Student: How does a nanobody grip a site where a strand's exposed backbone lies beside hydrophobic side chains, ringed by lysines and glutamates? The target is a YbaB/EbfC family nucleoid-associated protein from an unclassified Candidatus Peregrinibacteria organism.

Target: MSVHMGLFDKAKNVYSIQKQAKAIKNELKKIHIEAESDGMKITMSGEQDFIECALTDELWTELTSSPYGKKKLGELFVKVAQKAVKKAQEIGSAKMKNIWGQLGG

Starting nanobody: QVQLQESGGGLVQTGGSLRLSCKASGRTSSIKDMAWSRQAPGKQREFVASISTSGGRTYYSGSVKGRFTVSRDNAKETVYLQMNDLKPEDSAVYYCAATEFTITNPTDAFFDYWGRGTQVTVSS

In silico complex, binder last:
């Protein structure tokens, strides 16, 4: 069989994978993940777009009445944002793994 | 460290009803969304229904919408699936699932903890 037949089959497989990956990315944009800890809630899309960060009144009162409130706010944001990012990555990886399994590995 | 245990499965005739239960134990205070999925022989596991902590947000797959109802009793750490108008296509192992996250368009990839499953068999 000529090299042209092998390259054509390879190109068709790549096109099919790219189409499926695009569909998965569009699906991930529609998914919203809410991560929460200690009165802070961060909403993130499956594509890891930040949508919202909200604080409870209780957390706000605590932060504004403490000399360390700014530091606590920053640390809490990092903690909750990392939870959201990790979950979004897990979901995305699980969906992409199915595509790679279709290629036999 | 959350354990999930399903119960209530069994054999039922077409058109019948079953109620599944799933009790959570362990670090249950961190659980947000709970769900049911199912897997028939030779098929991929598919999402069935989910419910938020408050019970105010529920989602159903198209194949069960209108026939199944998910509900939750937080005092008992238990989620239920009321299955009405059962069809042979509903025969599967039903799995309970849970996550520490709230998600608006859930799929199986969203859930972190899974039970061992309970068999539902719908005969003609």

Tutor: All structures and binding outcomes here are computed, not measured. Numbering is sequential along each chain. In the binder's CDR3 loop, Thr102 and Thr104 pair backbone to backbone with target strand residues Glu34 and His32. Binder Phe101 lies between that strand and a helix, while Phe110 rests against target Ile91. Binder Lys32, in CDR1, and Asp112 form salt bridges with target Glu36 and Lys87, respectively.

Student: If we make D33T+F110T, do we lose affinity?

Tutor: No, predicted affinity rises greatly, and this mutant becomes the reference. Binder Thr110 keeps phenylalanine's backbone hydrogen bond to target Lys87 and contact with Ile91, and adds Ile31. Binder Asn105 gains a hydrogen bond to the backbone of target Lys30. Position 33 in CDR1 has no lasting contact before or after, but either mutation could contribute.

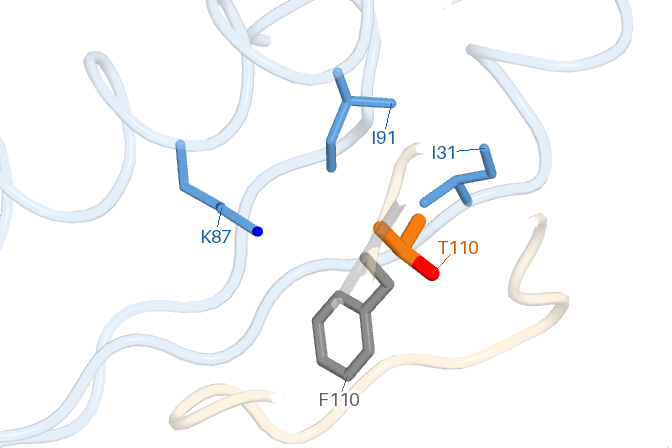
F110T beside target Ile31, Lys87 and Ile91, with the old side chain gray, the new one orange and target residues blue. In every panel, a dashed line is a polar contact in that particular model; the description keeps to bonds found in a majority of the models.

Student: Can I order N105T+D112Y without worrying about losing binding?

Tutor: No, predicted binding drops sharply. The mutant cannot be placed reliably, so its contacts are unknown. It gives up the asparagine that bonds to target Lys30 and the carboxylate that pairs with Lys87, and either loss may matter.

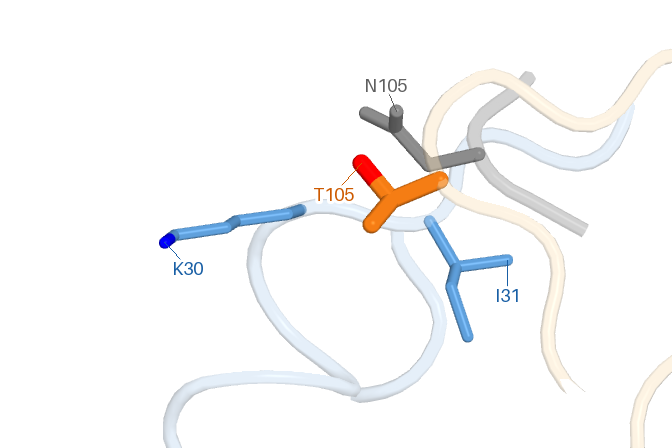
N105T near target Lys30 and Ile31.

Student: What does T102K+T110P do to affinity?

Tutor: It greatly reduces predicted affinity. Binder Lys102 still pairs with target Glu34, but Pro110 leaves Ile31 for Glu90 and Ala94 on the helix. Binder Asp108 gains a salt bridge to target Lys95, while Ile103 loses target Ile33 and Asn105 loses Lys30. The loop seems to gain helix contacts at too high a price.

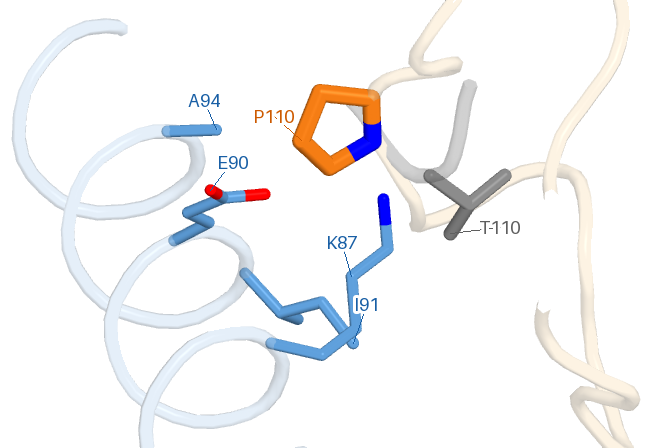
T110P with target Lys87, Glu90, Ile91 and Ala94, the old binder laid onto the new pose.

Student: Hypothetically, would T102I+T110S make binding worse or better?

Tutor: Worse, the predictions say. Binder Ile102 keeps threonine's contacts with target Glu34. Ser110 retains the backbone bond to target Lys87 but loses Ile31 and Ile91, suggesting that threonine's methyl group supplies useful packing.

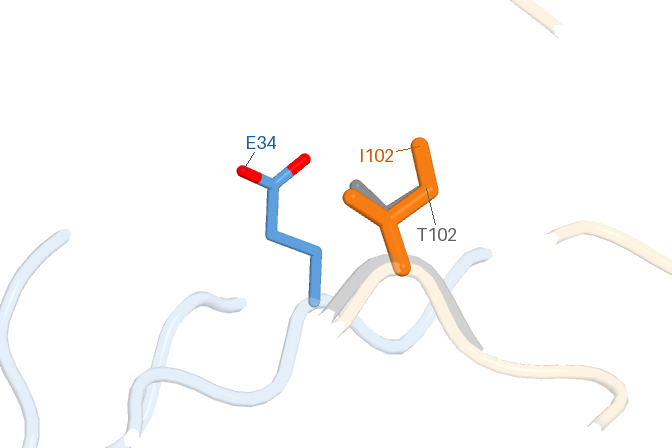
T102I beside target Glu34.

Student: Do we lose affinity with T110D+F111L?

Tutor: Yes, predicted affinity falls steeply. Binder Asp110 loses target Ile31 and puts a charge against hydrophobic Ile91, probably a poor match. Leu111, like the phenylalanine, only grazes target Lys87. The binder also loses its Ile103 and Asn105 contacts, despite gains at target Lys83 and Lys95.

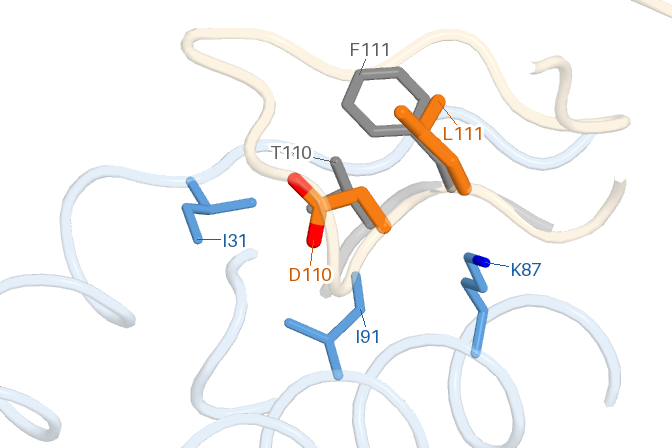
T110D+F111L with target Ile31, Lys87 and Ile91.

Student: Can I order T99R+T102H and expect to keep binding?

Tutor: No, binding likely drops a long way. In the reference, Thr99 just brushes target Lys87 and Thr102 pairs with Glu34. An arginine near that lysine might be repelled, but there is no trustworthy pose to check this against.

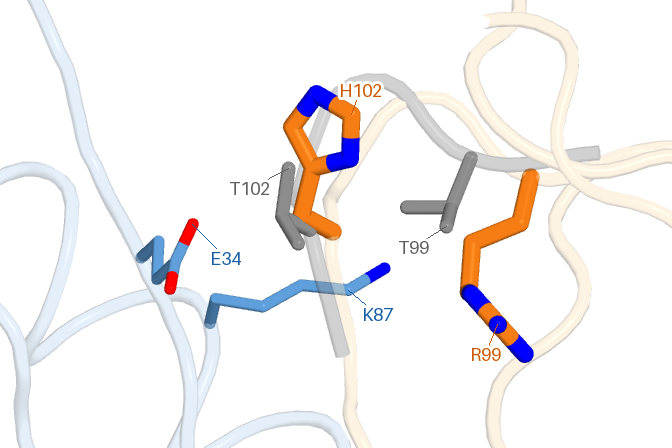
T99R+T102H with target Glu34 and Lys87.

Student: How does T102N+F111N affect affinity?

Tutor: It leaves predicted affinity about the same, so the reference stays. Binder Asn102 keeps the backbone pairing and adds a hydrogen bond to target Glu34, and binder Thr107 now touches Lys95. Position 111 hardly meets target Lys87 with either side chain, which may explain why its ring is dispensable here.

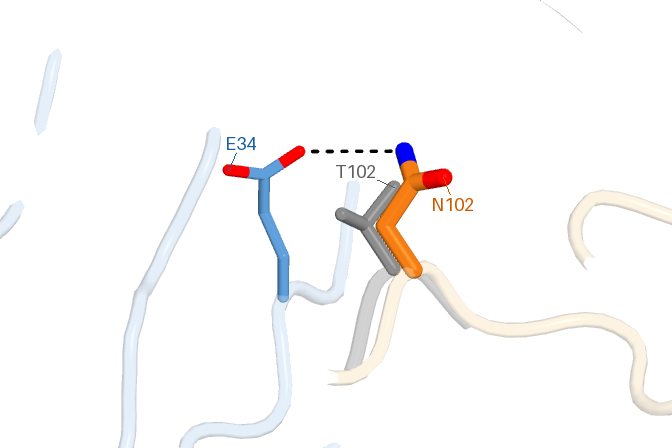
T102N beside target Glu34.

Student: Would F101W+T110V make the binder worse or better?

Tutor: Much worse, as modelled. Binder Trp101 keeps target Ile33, Ala35 and Lys87 and adds Lys83. Val110 still meets target Ile31 and Ile91 but loses the backbone bond to Lys87. The larger ring or the missing hydroxyl may shift the loop.

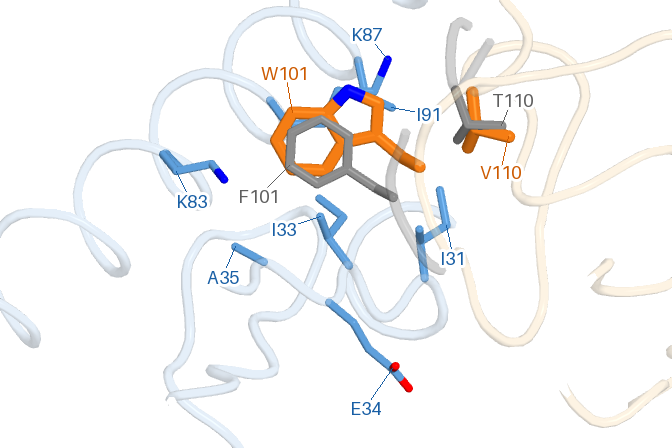
F101W+T110V with target Ile31, Ile33, Ala35, Lys83, Lys87 and Ile91.

Student: If we make F101L+T104V, does affinity suffer?

Tutor: Yes, predicted affinity falls. Binder Leu101 reaches the same target residues as phenylalanine, perhaps filling the space less well. Val104 keeps the backbone pairing with target His32 but lacks threonine's side-chain hydrogen bond to it. Binder Thr99 gains a bond to target Lys87, apparently without making up the difference.

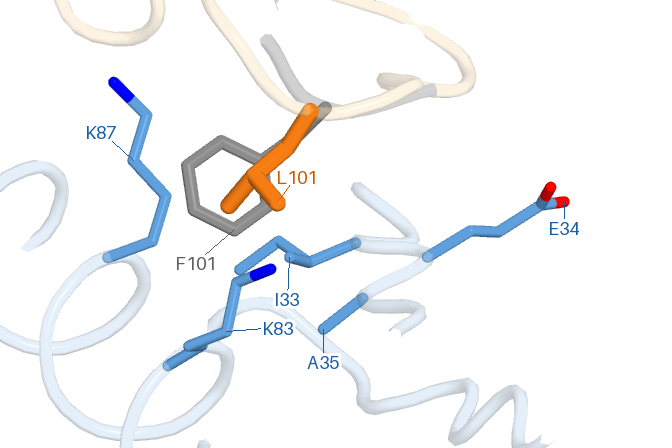
F101L among target Ile33, Ala35, Lys83 and Lys87.

Student: Is I103V+T110Y safe to order?

Tutor: No, binding is expected to drop heavily. The binder's shorter Val103 loses target Ile33, and Tyr110 keeps its backbone bond but loses Ile31 and Ile91. Binder Asn105 also releases target Lys30. A new salt bridge from binder Asp108 to target Lys95 seems a poor substitute.

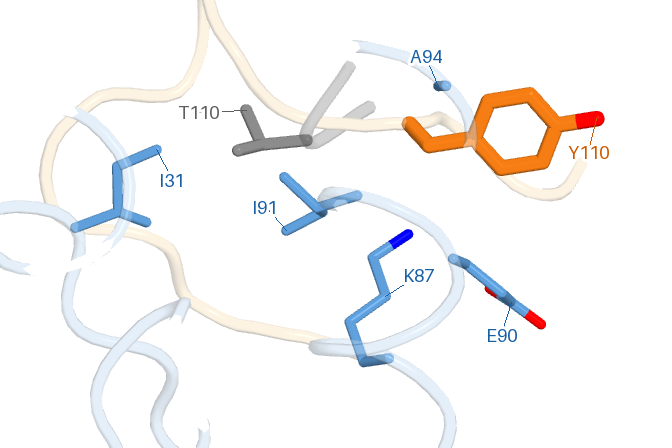
T110Y with target Ile31, Lys87, Glu90, Ile91 and Ala94.

Student: What happens to affinity with I103Y+T104R?

Tutor: Predicted affinity is greatly reduced. Binder Tyr103 extends from target Ile33 to Ile31 and Ile91, and Arg104 trades a side-chain bond to His32 for salt bridges with Glu34 and Glu52. Yet binder Thr110 loses target Lys87 and Ile91, so the bulkier residues may gain their contacts by displacing it.

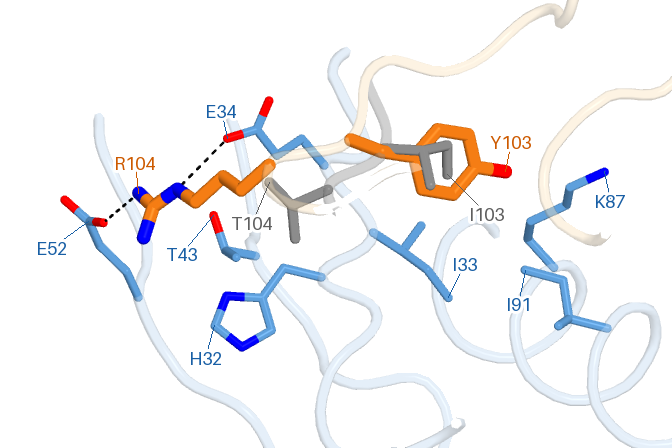
I103Y+T104R with target His32, Ile33, Glu34, Glu52 and Ile91.

Student: Suppose we choose T104V+T107E: worse or better?

Tutor: Neither, in the predictions, and the reference stays. Binder Val104 again loses the side-chain bond to target His32. Where Thr107 touches target Glu27, Glu107 brings a like charge close, but it also meets Ile31 and forms a salt bridge with Lys95. Gains and losses may cancel.

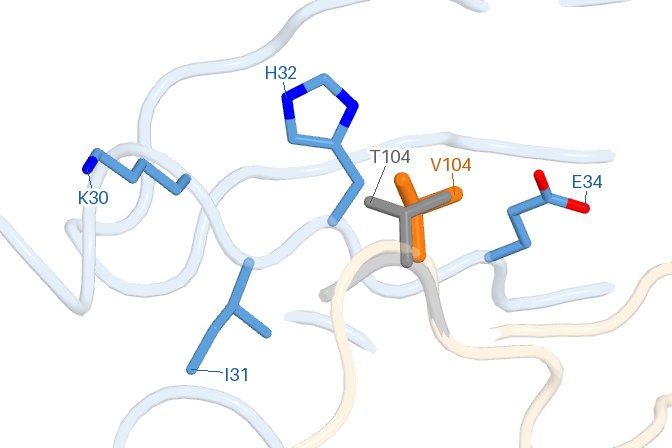
T104V near target Lys30, Ile31, His32 and Glu34.

Student: Does T102S+T110Y cost us affinity?

Tutor: Yes, computed affinity falls a great deal. No dependable pose emerges, so contacts cannot explain it. Both mutants carrying Tyr110 fare badly, hinting that it fits poorly against target Ile31 and Ile91, though neither isolates it.

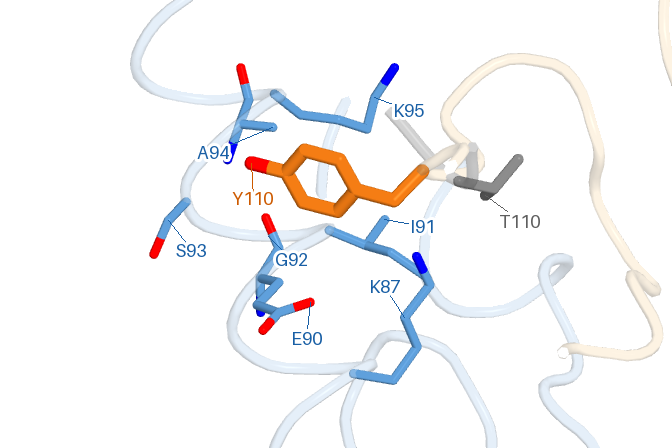
T110Y laid onto the earlier design's pose, near target Lys87, Glu90, Ile91 and Ala94.

Student: Could I order T110S+D112F without risking binding?

Tutor: No, a large drop is predicted, and the mutant's placement is uncertain. It removes the methyl at 110, where threonine meets the target's isoleucines, and the charge that pairs with Lys87. Both mutants replacing binder Asp112 do badly, consistent with a useful salt bridge.

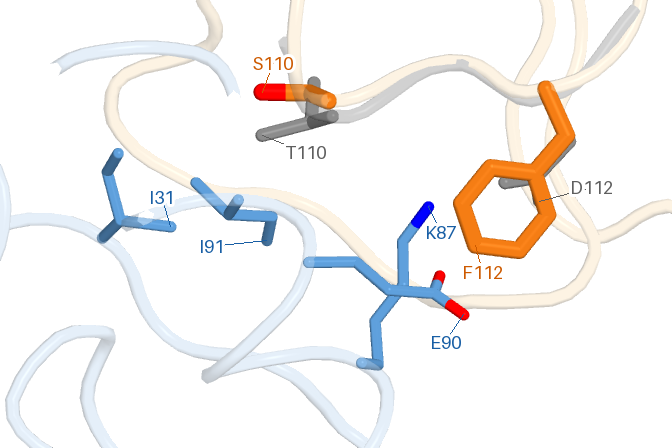
T110S+D112F laid onto the earlier design's pose, with target Ile31, Lys87, Glu90 and Ile91.

Student: What does T104S+A109Q do to affinity?

Tutor: It raises predicted affinity, and this mutant becomes the reference. Binder Ala109 touches target Ile91 and Lys95, whereas Gln109 lies against Ala94 and Lys95 and hydrogen bonds to the lysine. Binder Thr107 now also touches and bonds to that lysine. Ser104 keeps the backbone pairing with target His32 without the side-chain bond. The polar grip on Lys95 is a plausible cause, though the mutations come together.

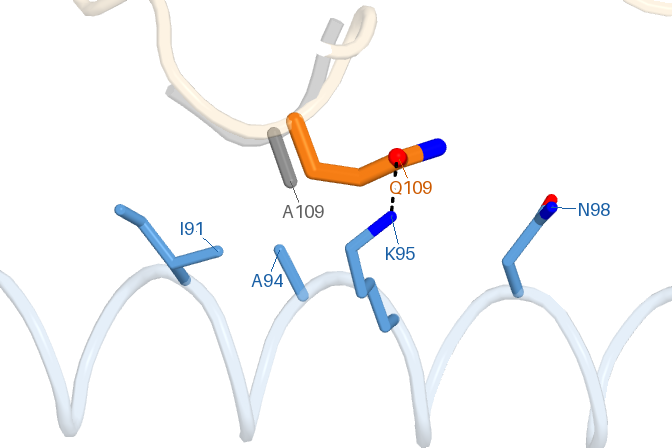
A109Q with target Ile91, Ala94, Lys95 and Asn98.

Student: Hypothetically, is N105S+T107G worse or better?

Tutor: Worse, by prediction. The binder's shorter Ser105 loses the bond to the backbone of target Lys30, and Gly107 loses threonine's hold on Lys95. Glycine may also loosen the loop.

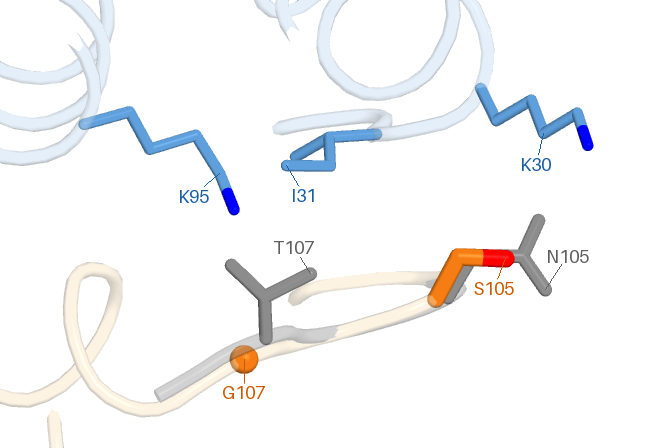
N105S+T107G with target Lys30, Ile31 and Lys95.

Student: If we make T102Y+T110F, do we lose affinity?

Tutor: Yes, modelled affinity falls sharply. Both positions keep their contacts, and binder Ser104 gains a bond to target His32. However, binder Arg57 in CDR2 loses its salt bridge to target Glu34, Ile103 loses target Ile33, and Lys32 no longer rests against target Glu36. The rings may disturb the surrounding fit.

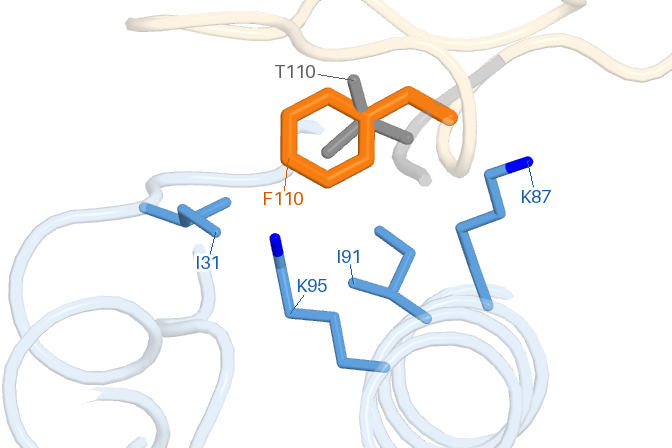
T110F with target Ile31, Lys87, Ile91 and Lys95.

Student: Can I order K32R+F101I without losing binding?

Tutor: No, binding likely drops. Binder Arg32 keeps the salt bridge to target Glu36 but not lysine's packing, while Ile101 keeps phenylalanine's partners and adds target Lys83. Binder Thr107 loses packing against target Lys95, though new contacts form with Lys87 and Glu34. These mixed changes offer no clear explanation.

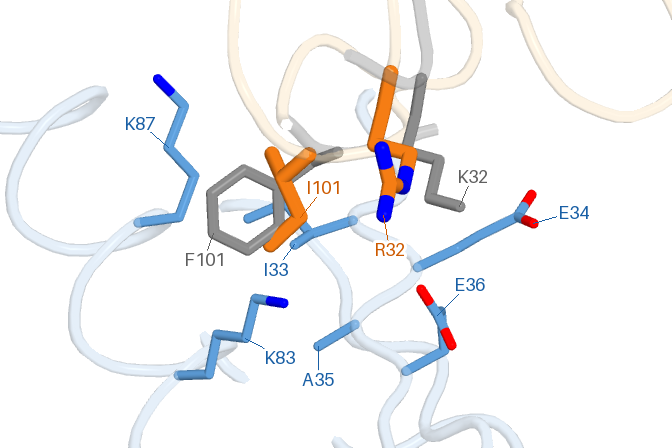
K32R+F101I with target Ile33, Ala35, Glu36, Lys83 and Lys87.

Student: Which design comes out best?

Tutor: The one carrying D33T+T104S+A109Q+F110T. It is predicted to bind far better than the start, with a confidently modelled interface.

Final nanobody: QVQLQESGGGLVQTGGSLRLSCKASGRTSSIKTMAWSRQAPGKQREFVASISTSGGRTYYSGSVKGRFTVSRDNAKETVYLQMNDLKPEDSAVYYCAATEFTISNPTDQTFDYWGRGTQVTVSS

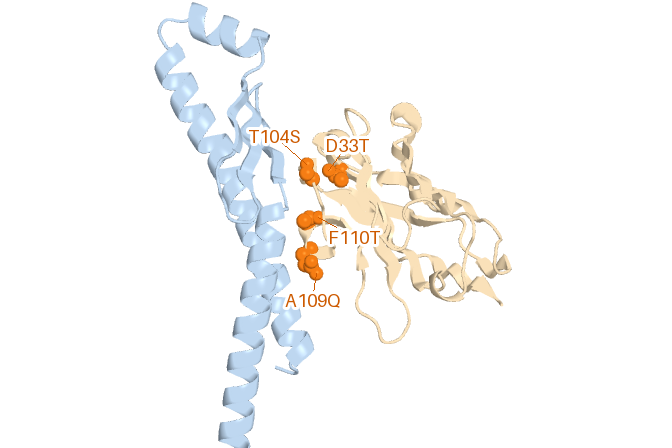
The final complex, with the target pale blue, the binder pale orange and side chains that differ from the start as orange spheres.

Student: So what does this target want from a binder?

Tutor: The predictions favor a CDR3 whose backbone at 102 and 104 pairs with target Glu34 and His32, with compact side chains such as threonine or asparagine at 102 and serine or threonine at 104. Binder Phe101, Ile103 and Thr110 cover the hydrophobic patch between strand and helix. Around them, binder Asn105 bonds to the backbone of target Lys30, and polar Thr107 and Gln109 hold Lys95. Binder Lys32, Arg57 and Asp112 complement the charges of target Glu36, Glu34 and Lys87.

Since the mutations come in pairs, single-position rules remain inferences. Still, the predictions argue against replacing binder Phe101 or Thr110, resizing Ile103, or trading Asp112 for an aromatic residue. They favor added contacts that leave the central packing and backbone bonds in place.